A tyrosine stands on a helix of the target, Group-specific protein, amid acidic side chains and small nonpolar patches. Facing this site is a 94-residue minibinder. All structures and outcomes described here are computed by a structural model, so they are plausible but have not been measured.

Target sequence: MEEIMFDPTAFDNLKVIVEGAVYDFDLHGDILVTDRKDMMDLASLSRIYHISFQLTEPFEPLVEATFSLSVDAKNLSGEILEVPQFTPGCEMKLAFSFPLEQPEVKCEEIETLMRSIWGKERMIMQKVSYEYNKQAISYHNKVEVLFQKAITEDHVDDLIAVISHMIETVRTIQHFLQK

Starting binder: MSEEEKRRRREKVIKYFDYRMPSLEAALKSNGLPELYEEIKKKMDELNPEEFEKYAEEVKKILREKVGMSKKLAKRIKKFLIRLHELYKEAQES

That tyrosine is Tyr23. The binder's first helix runs past it, reaching from target Leu27 to Thr9, while its fourth helix meets target Ile17, Asp24 and Val156. Each round makes a change to the parent, meaning the best design so far.

## Round 1: Arg76

What happens if we change arginine 76 to phenylalanine in the binder's fourth helix?

Prediction: Computed binding goes down. The ring keeps arginine's contacts with target Ile17, Val156 and Ile160 but has no salt bridge to Asp157, and binder Ile77 loses touch with Ile17. A rigid, bulky ring may fit poorly here, so the lost charge need not be the cause.

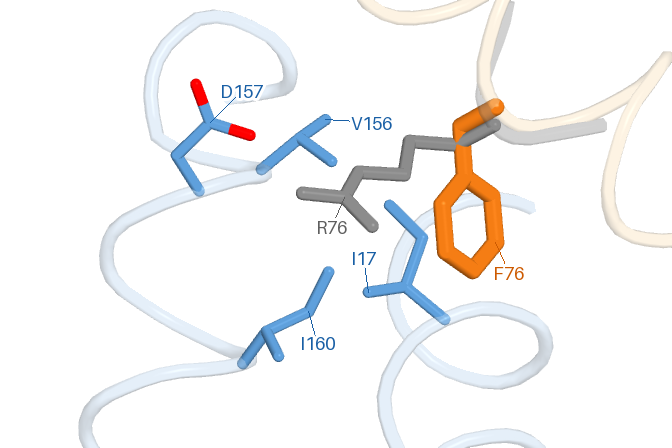
Arginine 76 to phenylalanine, with the old side chain gray, the new one orange, and target Ile17, Val156, Asp157 and Ile160 blue. These views use one predicted model apiece and draw its polar contacts as dashes; the description keeps to bonds found in a majority of the models.

## Round 2: Asn31

How does asparagine 31 to histidine fare in the binder's first helix?

Prediction: It underperforms the parent in silico. Histidine still hydrogen-bonds to target Asn13 but gives up Thr9, and binder Ser30 no longer rests against target Asp12. The smaller amide seems to suit this polar edge better.

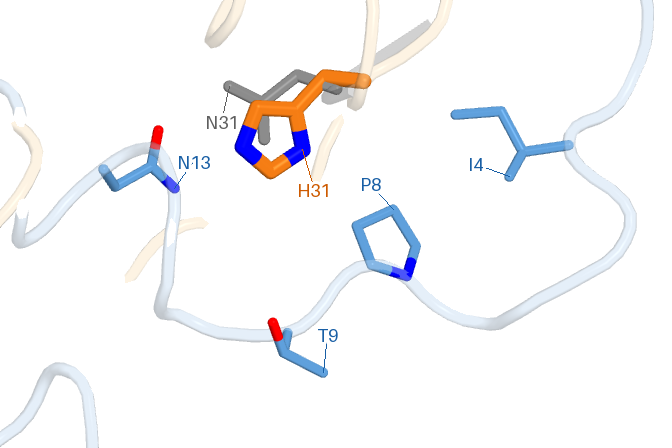
Asparagine 31 to histidine, beside target Thr9 and Asn13.

## Round 3: Leu73

Suppose we change binder leucine 73 to methionine, keeping it nonpolar. What follows?

Prediction: Computed binding goes up, and Met73 is carried forward. It retains leucine's contacts with target Asn13, Glu153 and Val156 and also reaches Leu14, while binder Lys72 gains a hydrogen bond to the backbone of target Asp154. The longer, unbranched chain probably follows this surface more closely.

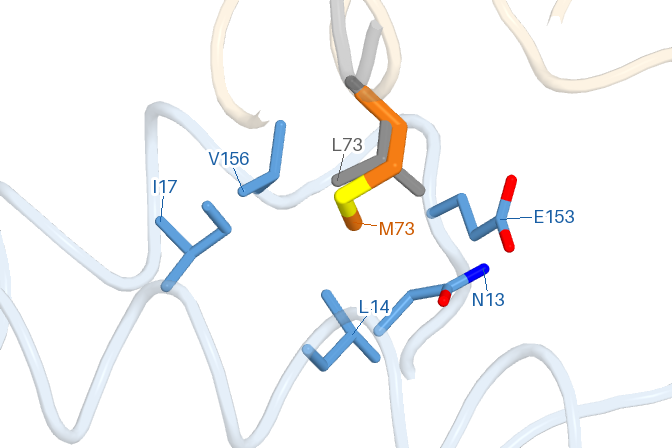
Leucine 73 to methionine, among target Asn13, Leu14, Ile17, Glu153 and Val156.

## Round 4: Leu24

What do you expect from leucine 24 to proline in the binder's first helix?

Prediction: The change is predicted to impair binding severely. Leucine only grazes target Val16, yet with proline the binder cannot be placed reliably on the target. Proline lacks the backbone hydrogen that helices use for bonding, and removing leucine may also unsettle the binder's fold.

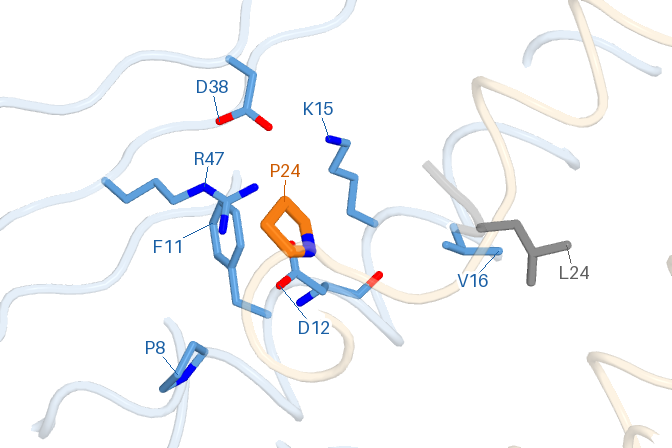
Leucine 24 to proline, overlaid on the parent's pose near target Asp12, Lys15 and Val16.

## Round 5: Leu24

And binder leucine 24 to lysine?

Prediction: Computed binding again goes down sharply, and no trustworthy arrangement of the complex emerges. Lysine is comfortable in helices, so helix breaking cannot explain both results. Since leucine scarcely meets the target, its likelier job is to hold the binder together through nonpolar packing.

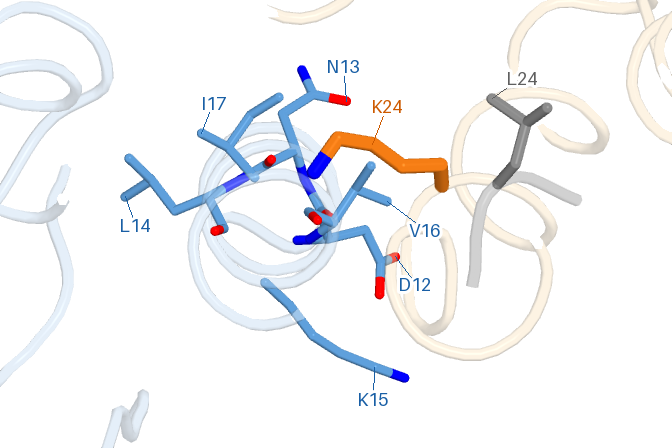
Leucine 24 to lysine, overlaid on the parent's pose beside target Asp12 through Ile17.

## Round 6: Ala27

Where does changing binder alanine 27 to isoleucine take us?

Prediction: The variant underperforms in silico. Alanine sits against target Asp12, whereas isoleucine leans on Val16, and binder Ser30 loses its hydrogen bond and packing with Asp12. Binder Arg20 gains polar contacts with target Val16 and Glu19, but the branched side chain may be prying this end of the helix away.

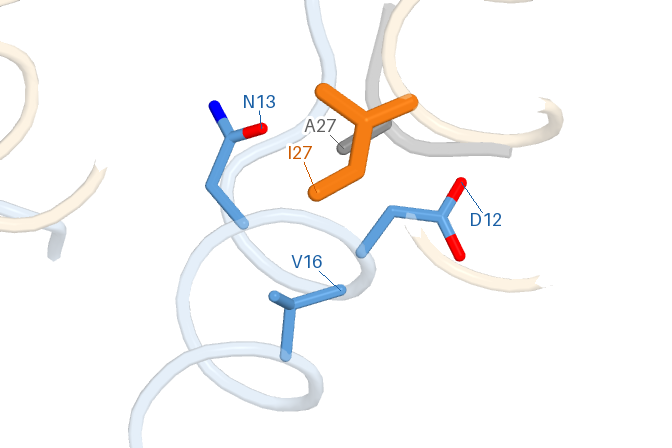
Alanine 27 to isoleucine, facing target Asp12, Asn13 and Val16.

## Round 7: Tyr19

What comes of changing binder tyrosine 19 to glutamine?

Prediction: Computed binding holds about level, and the parent stays. Tyrosine lies against target Tyr23 and Arg36. Glutamine still touches Tyr23 and hydrogen-bonds to it, while its backbone bonds to Arg36. Polar gains may roughly offset the lost ring surface.

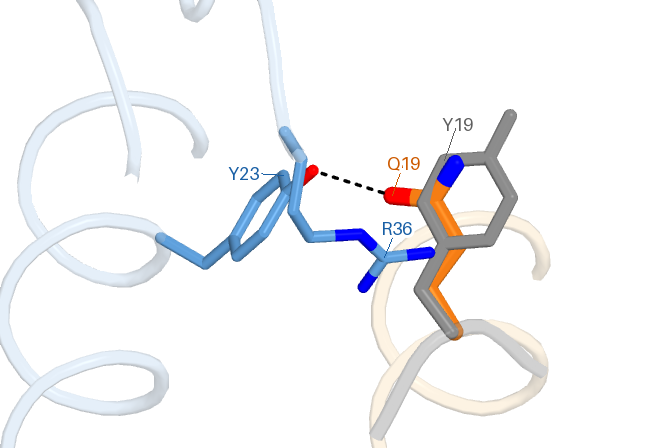
Tyrosine 19 to glutamine, with target Tyr23 and Arg36.

## Round 8: Arg83

Back on the binder's fourth helix, what about arginine 83 to phenylalanine?

Prediction: This is predicted to impair binding. A salt bridge to target Asp24 gives way to nonpolar contact with Leu27. Binder Tyr16 shifts its hydrogen bond from target Asp26 to Asp24, and both it and Lys12 lose packing against Asp26. This acidic stretch appears to prefer a positive partner.

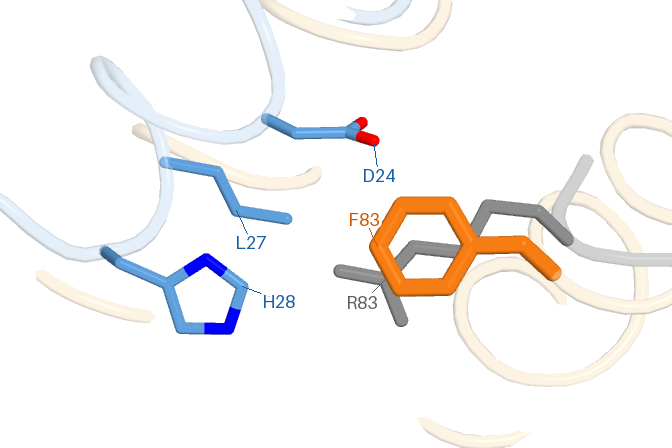
Arginine 83 to phenylalanine, near target Asp24, Leu27 and His28.

## Round 9: Ala27

What if we change binder alanine 27 to glycine?

Prediction: Computed binding goes down. Without the methyl group, contact with target Asp12 nearly vanishes, and glycine may also loosen the helix. Taken with isoleucine, this suggests a space suited to a small side chain.

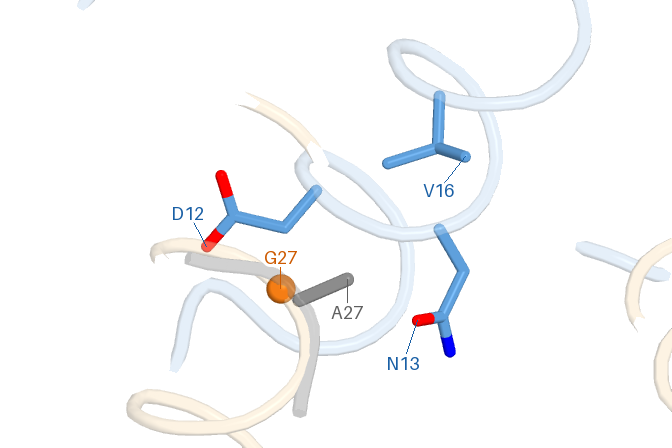
Alanine 27 to glycine, opposite target Asp12, Asn13 and Val16.

## Round 10: Lys72

Which way does binder lysine 72 to arginine go?

Prediction: It roughly ties the parent in silico and is not kept. Both residues hydrogen-bond to the backbone of target Asp154. Arginine trades packing there for a salt bridge to Asp157, which may be worth little if water competes for the charges.

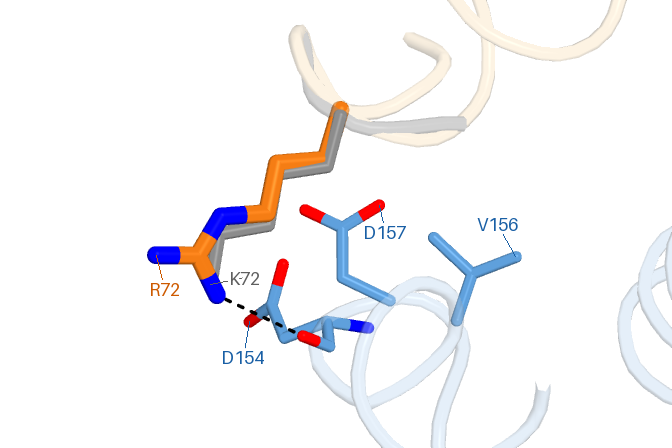
Lysine 72 to arginine, alongside target Asp154, Val156 and Asp157.

## Round 11: Arg20

How does the binder respond when we change arginine 20 to tyrosine?

Prediction: It underperforms in silico. Arginine lies across target Gly20 and Tyr23. Tyrosine keeps Gly20 and bonds to its backbone but leaves Tyr23, and binder Tyr16 loses its hydrogen bond to target Asp26. A flexible, positive chain plausibly suits these acidic surroundings better.

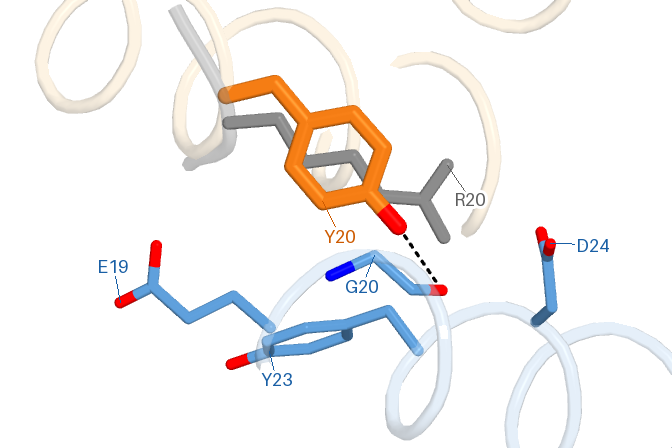
Arginine 20 to tyrosine, over target Glu19, Gly20, Tyr23 and Asp24.

## Round 12: Arg76

What would you guess for binder arginine 76 to alanine?

Prediction: The variant outperforms the parent in silico, so Ala76 joins Met73. Alanine surrenders target Ile160 and the Asp157 salt bridge but keeps Ile17 and Val156. Binder Phe80 now reaches target Ile17, and binder Arg83 settles against target Asp24. The bridge is evidently dispensable, and a small residue may let the helix seat itself as phenylalanine, tried on the earlier parent, could not.

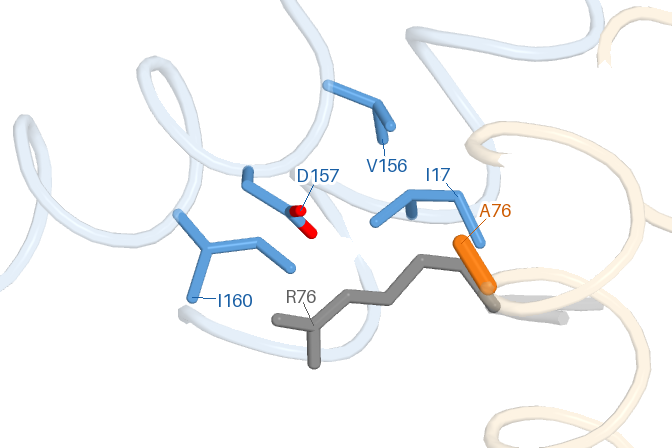
Arginine 76 to alanine, by target Ile17, Val156, Asp157 and Ile160.

## Round 13: Tyr19

What is the effect of changing binder tyrosine 19 to histidine?

Prediction: It is predicted to improve binding, and His19 enters the parent. Histidine keeps the packing against target Tyr23 and Arg36 and adds a hydrogen bond to Tyr23, which binder Arg20 now touches too. Binder Lys12 and Ile77 lose some contact elsewhere. Histidine may combine tyrosine's flat surface with the bond that glutamine offers.

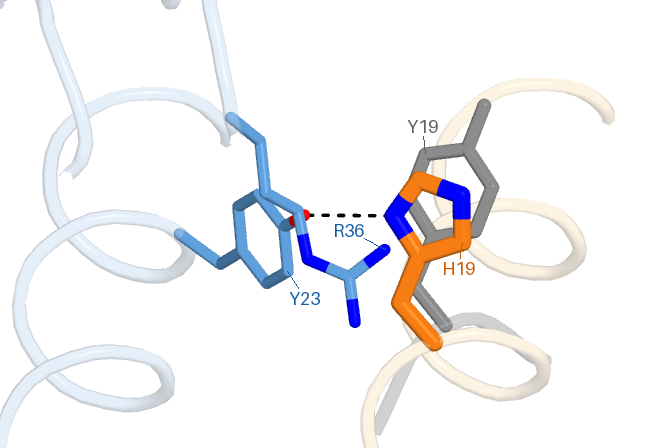
Tyrosine 19 to histidine, next to target Tyr23 and Arg36.

## Round 14: Ile77

How about binder isoleucine 77 to phenylalanine?

Prediction: Computed binding is essentially unchanged, and isoleucine stays. It only brushes target Asn13 and Ile17, while the ring makes fuller contact with Asn13. Nonpolar surface against a polar amide probably earns little.

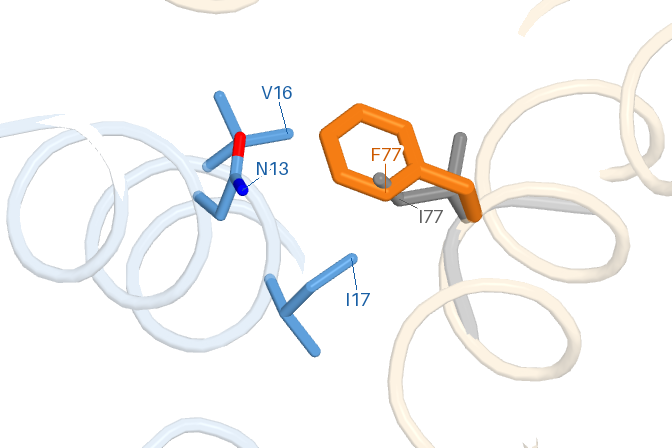
Isoleucine 77 to phenylalanine, near target Asn13, Val16 and Ile17.

## Round 15: Lys12

What happens when we change binder lysine 12 to tyrosine?

Prediction: The variant underperforms in silico by a wide margin. Lysine forms a salt bridge with target Asp26 and lies along Leu27. Tyrosine loses the bridge and hardly reaches Leu27. Binder Leu87 also leaves Leu27, and binder Arg9 trades its bond to that residue's backbone for simple contact. Lysine's charged tip and slender stem seem to anchor this end.

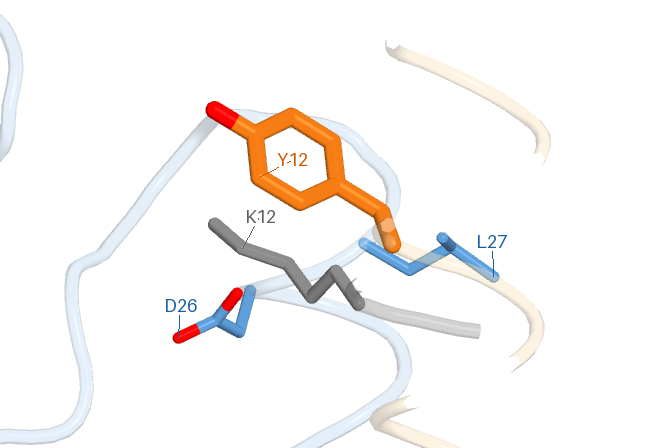
Lysine 12 to tyrosine, with target Asp26 and Leu27.

## What the target wants

The best design comes from round 13 and combines leucine 73 to methionine, arginine 76 to alanine and tyrosine 19 to histidine. It far outperforms the start in silico, with a confidently modelled interface.

Final binder: MSEEEKRRRREKVIKYFDHRMPSLEAALKSNGLPELYEEIKKKMDELNPEEFEKYAEEVKKILREKVGMSKKMAKAIKKFLIRLHELYKEAQES

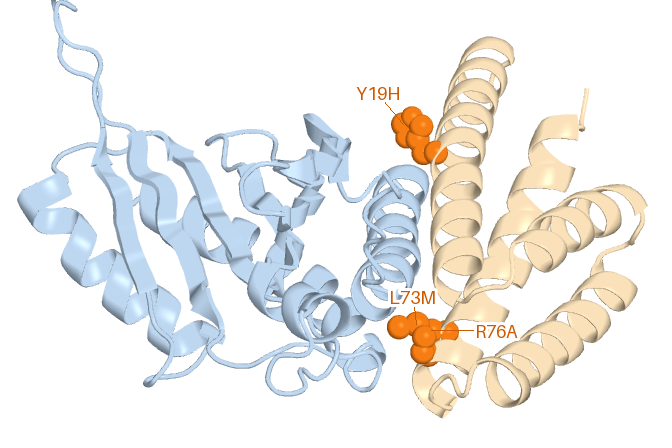
The final complex, with the target pale blue, the binder pale orange, and the changed His19, Met73 and Ala76 as orange spheres.

Against target Leu14, Ile17 and Val156, the predictions favor a flexible nonpolar chain at binder position 73 and a small one at 76. Beside target Tyr23, they favor a ring that can hydrogen-bond, as His19 does. Around target Asp24 and Asp26, they favor positive side chains at binder positions 12, 20 and 83, where every aromatic replacement tried lowers computed binding. Near target Asp12 and Asn13, they favor keeping binder Ala27 and Asn31.

They argue against phenylalanine at binder position 76, either bulk or glycine at 27, and proline or lysine in place of Leu24, which seems to matter despite making almost no contact. Enlarging binder residues 72 and 77 brings no predicted gain in the variants tried.